# Reading substitutions in a minibinder for nuclear transport factor 2A

Target, nuclear transport factor 2A from Actinidia: MDPDAVAKAFVEHYYTTFDSNRAGLANLYQESSMLTFEGQNTQGCQSIVAKLTSLPFQQCQHAITTVDCQPSGPAGGMIVFVSGDLQLTGEQHALKFSQLLED

Starting binder, 65 residues: QSLPRATKQFLYRPDEPGSHTLSIIRRDDDGDEYEITAEVRTEPDGDGWVESYTLRVRLIRRRRQ

Predicted structure:
Amino acid sequence: MDPDAVAKAFVEHYYTTFDSNRAGLANLYQESSMLTFEGQNTQGCQSIVAKLTSLPFQQCQHAITTVDCQPSGPAGGMIVFVSGDLQLTGEQHALKFSQLLED
Amino acid sequence: QSLPRATKQFLYRPDEPGSHTLSIIRRDDDGDEYEITAEVRTEPDGDGWVESYTLRVRLIRRRRQ
Repeated sequence: MDPDAVAKAFVEHYYTTFDSNRAGLANLYQESSMLTFEGQNTQGCQSIVAKLTSLPFQQCQHAITTVDCQPSGPAGGMIVFVSGDLQLTGEQHALKFSQLLED
Repeated sequence: QSLPRATKQFLYRPDEPGSHTLSIIRRDDDGDEYEITAEVRTEPDGDGWVESYTLRVRLIRRRRQ
């Protein structure tokens, strides 16, 4: 199986879930997971989903520009860098986003 | 199957040149800690933007038993 294809599919699923049913992200995080969002650290799937659902925007659309997947070690971990645009409903201009993931 | 153990996200405006750093701490099965870092830089390029990034992995701490 191609690890790049697996990572890209996960990224697409992640942002589709974020944009359509943000609470569903609870299925994608573990209790050991850590989210840092704009300098704030949040640990645990319940706390992470609560943080993400409390953000000051309701509807949004991620448009992915870049997905770059690298092995994180010989044991098969993956580092994924993602960047693109975030369009918030009701806003004229999209924001840029960058995200670094490790699975 | 593949769930993020750590993630870091940064939002920024497209009309501001600048740079930012995303970092994740990874612990392997031996308990060693590694820092995985993306350094991201944005600049204007005509009526758009150029974004560049570097990824690095650095050992920061060995676990003690």

The binder's first strand lies between the target's Met34–Glu38 and Lys96–Glu102 segments, forming backbone hydrogen bonds with both. Its other strands cover a surface around target Ile79, Phe81 and Leu100.

All structures and binding outcomes here come from computation, not measurement. Substitutions always refer to the binder. Each mutant is built on and compared with the reference, the best design so far.

## 1. Pro4→Phe

Does Pro4→Phe make a better or a worse binder?

Result: Neither; predicted binding stays comparable, and the reference stands. In the N-terminal loop, the ring keeps contact with target Phe10 and Tyr29 and reaches Tyr14. Binder Thr7, however, loses hydrogen bonds to target Gln99 and Leu100, which may cancel the gain.

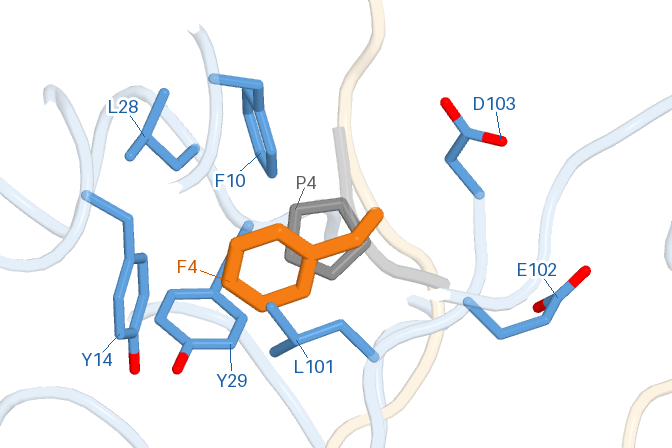
Pro4→Phe, with the old side chain gray, the new one orange, and target residues including Phe10, Tyr14 and Tyr29 blue. Only one of the repeated predictions is pictured each time, with dashes for its possible hydrogen bonds; the discussion ignores those that don't recur across predictions.

## 2. Arg26→His

What would you expect from Arg26→His?

Result: Expect roughly unchanged binding, so the reference stays. This second-strand position trades a hydrogen bond to target Ser72 for one to Glu102, apparently an even exchange.

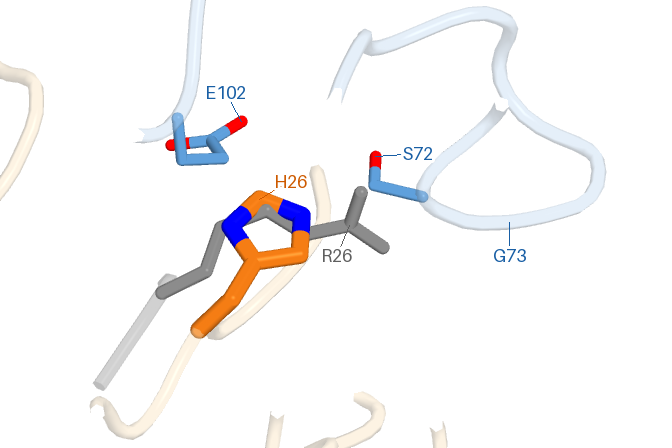
Arg26→His with target Ser72 and Glu102.

## 3. Arg5→Ser, Gln9→Leu, Ile24→Met

Is combining Arg5→Ser, Gln9→Leu and Ile24→Met an upgrade?

Result: No, it is a predicted sideways move, and is not kept. The binder shifts, and position 9 loses its backbone pairing with target Thr36 and Glu38. Met24 preserves the contacts with target Leu100 and Glu102, while new contacts between binder Tyr34 and target Gly73 and Pro74 may compensate.

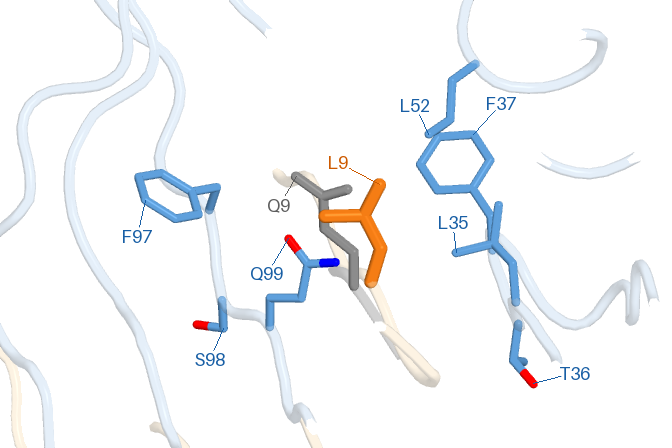
Gln9→Leu with target Leu35, Thr36 and Gln99.

## 4. Thr7→Ala, Tyr12→Phe, Ile24→Val

Do Thr7→Ala, Tyr12→Phe and Ile24→Val give a better or a worse binder?

Result: A worse binder by prediction, with no reliable placement; the reference stays. Alanine cannot make Thr7's side-chain hydrogen bonds to target Gln99 and Leu100, and valine has less reach toward Leu100. Neither these changes nor the lost Tyr12 hydroxyl can be blamed individually.

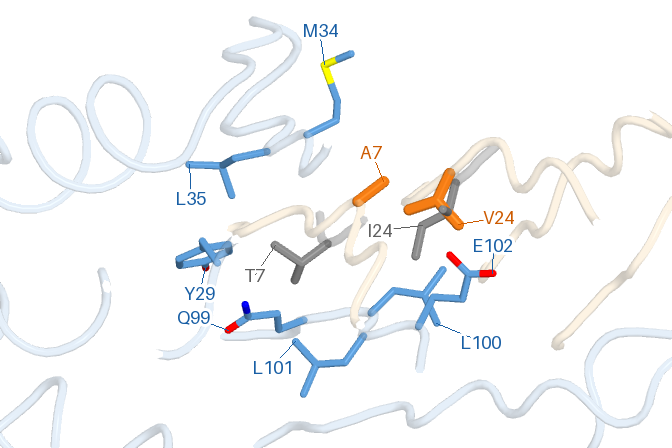
Thr7→Ala and Ile24→Val with target Gln99, Leu100 and Glu102.

## 5. Leu11→Tyr

What would you expect from Leu11→Tyr?

Result: Expect much stronger binding; this mutant becomes the reference. Leucine meets target Phe37, Leu86 and Phe97. Tyrosine keeps these, reaches Phe18 and Leu35, and hydrogen-bonds to His62, suggesting a greasy pocket with spare room and a polar partner.

The strand pairing changes too. Tyr11 takes over the backbone bonds to target Thr36 and Glu38 from binder Gln9, which now hydrogen-bonds to target Tyr14 and Tyr29.

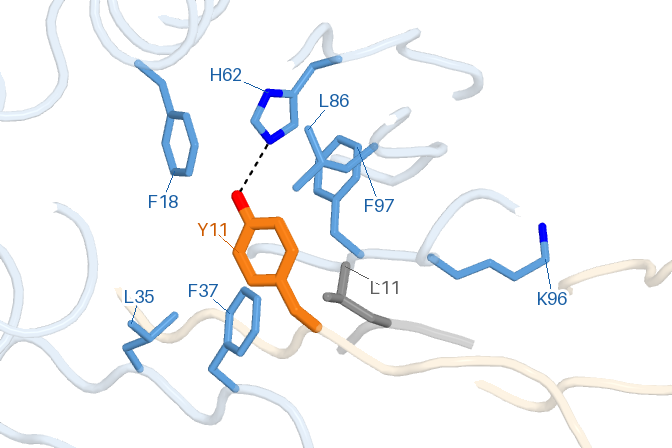
Leu11→Tyr with target Phe18, Phe37, His62, Leu86 and Phe97.

## 6. Arg5→Gln, Ser23→Lys, Tyr53→Leu

Is combining Arg5→Gln, Ser23→Lys and Tyr53→Leu an upgrade?

Result: No, it is a large predicted downgrade without a dependable bound structure, and is dropped. Arg5 binds through its backbone and Ser23 only grazes the target. That casts suspicion on position 53, where leucine cannot reproduce tyrosine's hydrogen bond to target Asp68.

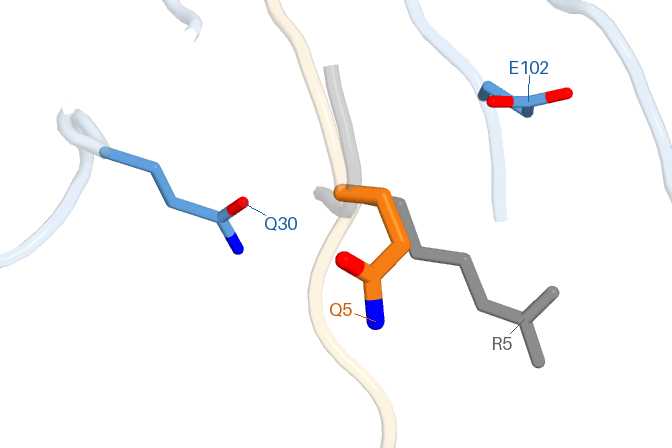
Arg5→Gln with target Gln30 and Glu102.

## 7. Arg5→His, Tyr11→Phe, Ala38→Ile

Do Arg5→His, Tyr11→Phe and Ala38→Ile improve or worsen the binder?

Result: The modelled binder is far worse and its placement uncertain, so the reference stands. Phe11 lacks the hydroxyl for target His62, while Ile38 may crowd target Phe81 and Leu100, where alanine fits. Neither explanation is tested alone.

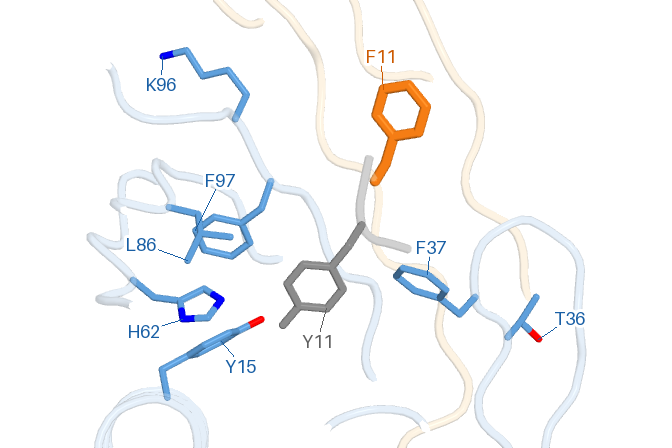
Tyr11→Phe with target Phe37, His62 and Phe97.

## 8. Gln9→Phe, Tyr12→Phe, Leu55→Phe

What would you expect from Gln9→Phe, Tyr12→Phe and Leu55→Phe together?

Result: Expect much weaker binding; no convincing complex emerges, and the mutant is set aside. Phenylalanine cannot replace Gln9's hydrogen bonds to target Tyr14 and Tyr29. The changes at position 12, beside target Lys96, and position 55, beside Phe81, could also contribute.

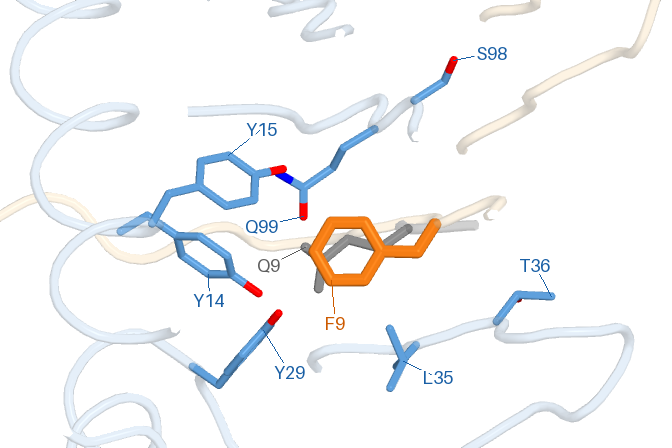
Gln9→Phe with target Tyr14, Tyr15 and Tyr29.

## 9. Arg13→Pro, Ile36→Phe, Leu55→Ala

Is combining Arg13→Pro, Ile36→Phe and Leu55→Ala an upgrade?

Result: No, predicted binding falls sharply and the placement is unreliable; the reference stays. Proline removes a salt bridge to target Glu38. Phe36 adds bulk near target Ile79 and Leu100, and Ala55 offers less surface to Phe81. Any of these could matter.

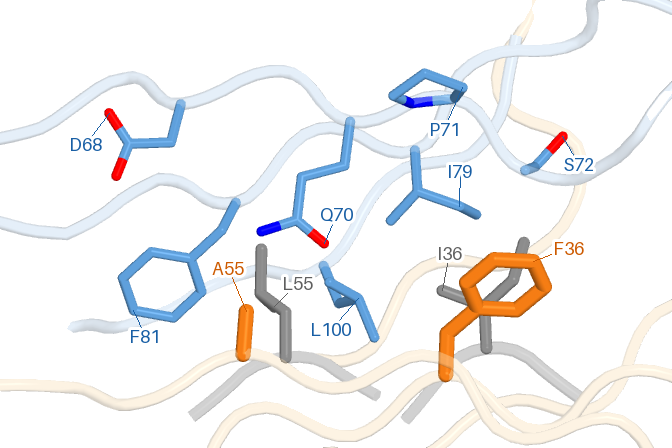
Ile36→Phe and Leu55→Ala with target Ile79, Phe81 and Leu100.

## 10. Ser2→Asn, Arg5→Lys, Tyr53→Phe

Do Ser2→Asn, Arg5→Lys and Tyr53→Phe give a better or a worse binder?

Result: A worse binder in the prediction, so none is kept. Position 2 loses its hydrogen bond to target Asp103, and position 5 its backbone bond to Ser32. Phe53 retains the ring contacts but cannot hydrogen-bond to target Asp68. These polar losses plausibly add up.

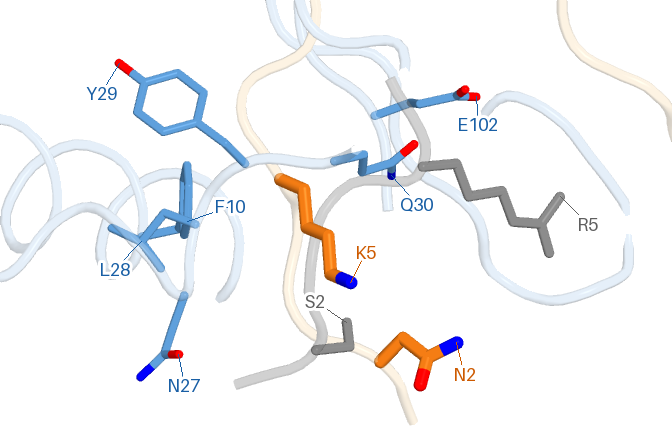
Arg5→Lys and Ser2→Asn with target Phe10, Gln30 and Glu102, the old binder laid onto the new pose.

## 11. Tyr53→Met

What would you expect from Tyr53→Met alone?

Result: Expect far weaker binding; the reference holds. On the fourth strand, methionine still touches target Phe81 but loses Thr66 and Asp68, including the hydrogen bond. Binder Ile36 and Leu55 also lose contacts. Tyrosine's rigid ring and hydroxyl seem to secure this side of the interface.

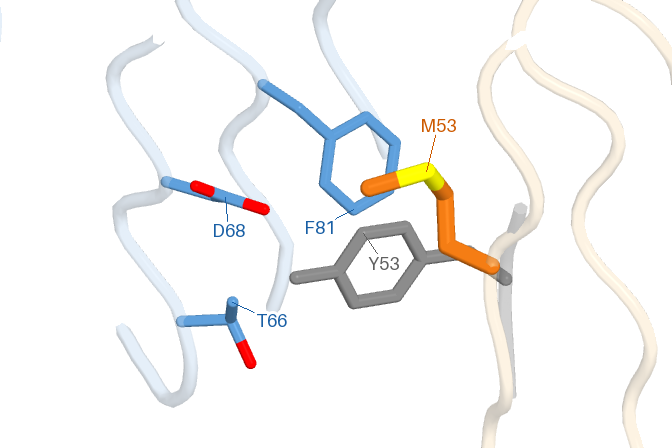
Tyr53→Met with target Thr66, Asp68 and Phe81.

## 12. Ser2→Ile, Leu3→Lys, Phe10→Leu

Is combining Ser2→Ile, Leu3→Lys and Phe10→Leu an upgrade?

Result: No, it is a steep predicted downgrade and is discarded. Ile2 gains hydrophobic neighbors, including target Val6 and Met78, and Lys3 gains hydrogen bonds. Yet Leu10 gives up target Thr36, and binder Gln9 loses target Tyr29. New contacts at the terminus apparently cannot offset losses along the first strand.

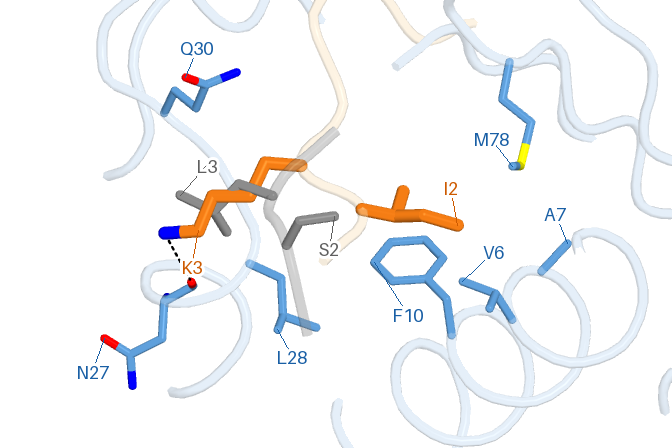
Leu3→Lys and Ser2→Ile with target Val6, Asn27, Gln30 and Met78.

## 13. Arg5→Lys, Pro14→Ala, Tyr53→Met

Do Arg5→Lys, Pro14→Ala and Tyr53→Met improve or worsen the binder?

Result: It is predicted to be much worse, with no trustworthy placement, and the reference stays. Tyr53→Met is damaging alone, so it may suffice as an explanation. Little can be concluded about Lys5 or about Ala14, which replaces a loop proline beside target Lys96.

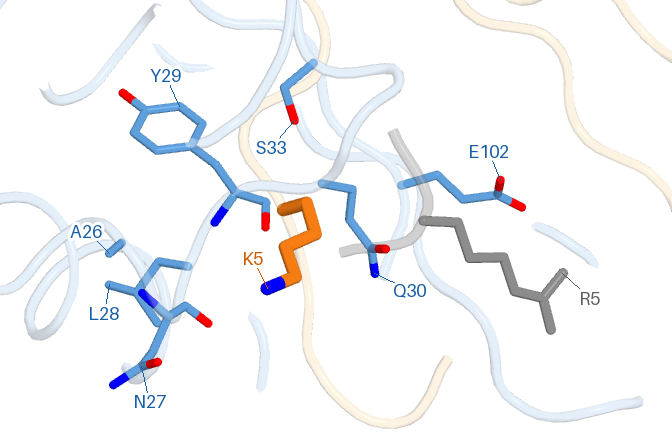
Arg5→Lys with target Gln30, Ser33 and Glu102, the mutant laid onto the earlier design's pose.

## 14. Arg5→Lys, Pro14→Ala, Arg26→Val

What would you expect from Arg5→Lys, Pro14→Ala and Arg26→Val together?

Result: Expect stronger binding; all three pass into the new reference. Lys5 keeps its backbone pairing with target Glu102, and Ala14 still touches Lys96. Val26 stays against Glu102 but forfeits arginine's salt bridge there and its hydrogen bonds to Ser72.

These local contacts do not explain the gain. Valine's preference for strands may help, as may new hydrogen bonds from binder Lys8 to target Thr36 and binder Gln9 to target Tyr15. No single substitution can take the credit.

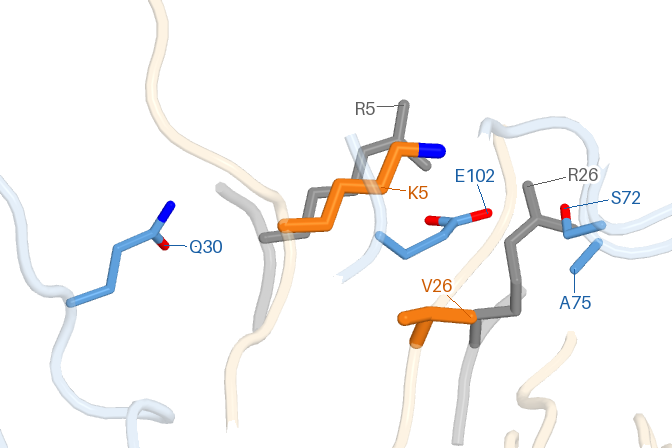
Arg5→Lys and Arg26→Val with target Gln30, Ser72 and Glu102.

## 15. Leu3→Gly, Lys8→Ala, Gln9→Leu

Is combining Leu3→Gly, Lys8→Ala and Gln9→Leu an upgrade?

Result: No, it is a major computed downgrade and is not kept. Gly3 loses target Leu28, Ala8 loses Met34 and the Thr36 hydrogen bond, and Leu9 loses the bonds to Tyr14, Tyr15 and Tyr29. Their separate costs cannot be read from this mutant.

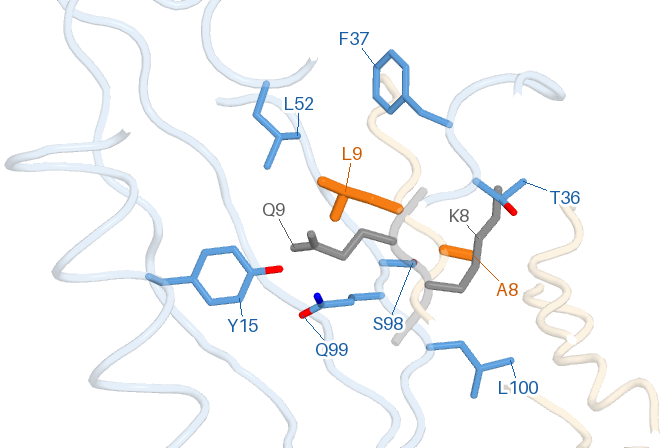
Gln9→Leu and Lys8→Ala with target Tyr15, Thr36 and Gln99.

## 16. Lys8→Ala

Does Lys8→Ala alone make a better or a worse binder?

Result: A far worse binder by prediction; the reference stays. The backbone bond to target Leu100 survives, but the Met34 contact and Thr36 hydrogen bond go. Binder Thr7 now pairs with target Thr36, and binder Gln9 with Glu38, as in the starting design. Lysine's long side chain may help hold the more favorable strand alignment.

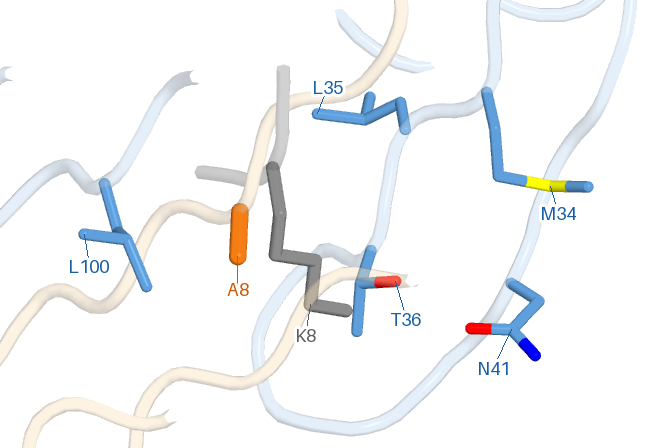
Lys8→Ala with target Met34, Thr36 and Leu100.

## 17. Gln9→Leu

What would you expect from Gln9→Leu alone?

Result: Expect much weaker binding, leaving the reference unchanged. Leucine touches target Phe37 and Gln99 but cannot hydrogen-bond to Tyr14, Tyr15 or Tyr29. Mutant 3 tolerates this substitution alongside others, perhaps because Gln9 lacks those bonds in the starting design. A residue's value can depend on how its strand sits.

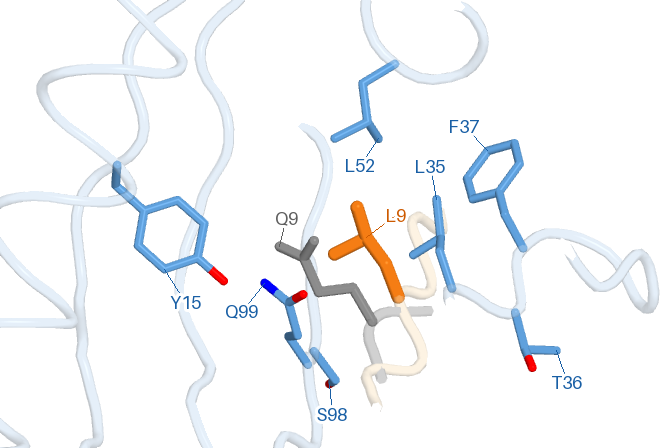
Gln9→Leu with target Tyr15, Phe37 and Gln99.

## The best design

Mutant 14 is the best overall, carrying Arg5→Lys, Leu11→Tyr, Pro14→Ala and Arg26→Val. Its modelled interface is confident, and its predicted binding is far better than the starting binder's.

Final binder: QSLPKATKQFYYRADEPGSHTLSIIVRDDDGDEYEITAEVRTEPDGDGWVESYTLRVRLIRRRRQ

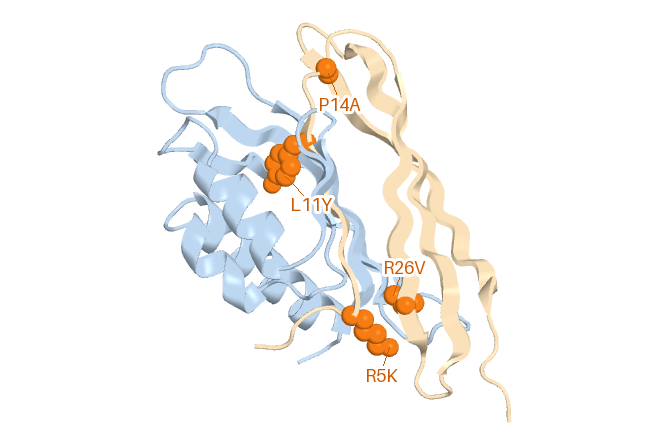
The final complex, with the target pale blue, the binder pale orange and the side chains that differ from the start as orange spheres.

## What this target wants

The predictions favor a binder strand paired with both target segments, Met34–Glu38 and Lys96–Glu102. Along it, they favor tyrosine at position 11, filling the pocket around target Phe37, Leu86 and Phe97 and bonding to His62. Position 9 then suits glutamine, whose amide meets the target's tyrosines, and position 8 suits lysine, reaching target Met34 and Thr36.

On the sheet, they favor tyrosine at position 53, with its ring against target Phe81 and its hydroxyl at Asp68. Binder Leu22, Ile24, Ile36, Ala38 and Leu55 supply surrounding hydrophobic contacts, though none is tested alone. Binder positions 4, 5, 14 and 26 tolerate at least some change.

The predictions argue against trimming binder Lys8 to alanine, making Gln9 hydrophobic once Tyr11 is present, or replacing Tyr53. Extra terminal contacts appear to be a poor trade for hydrogen bonds in the heart of the interface.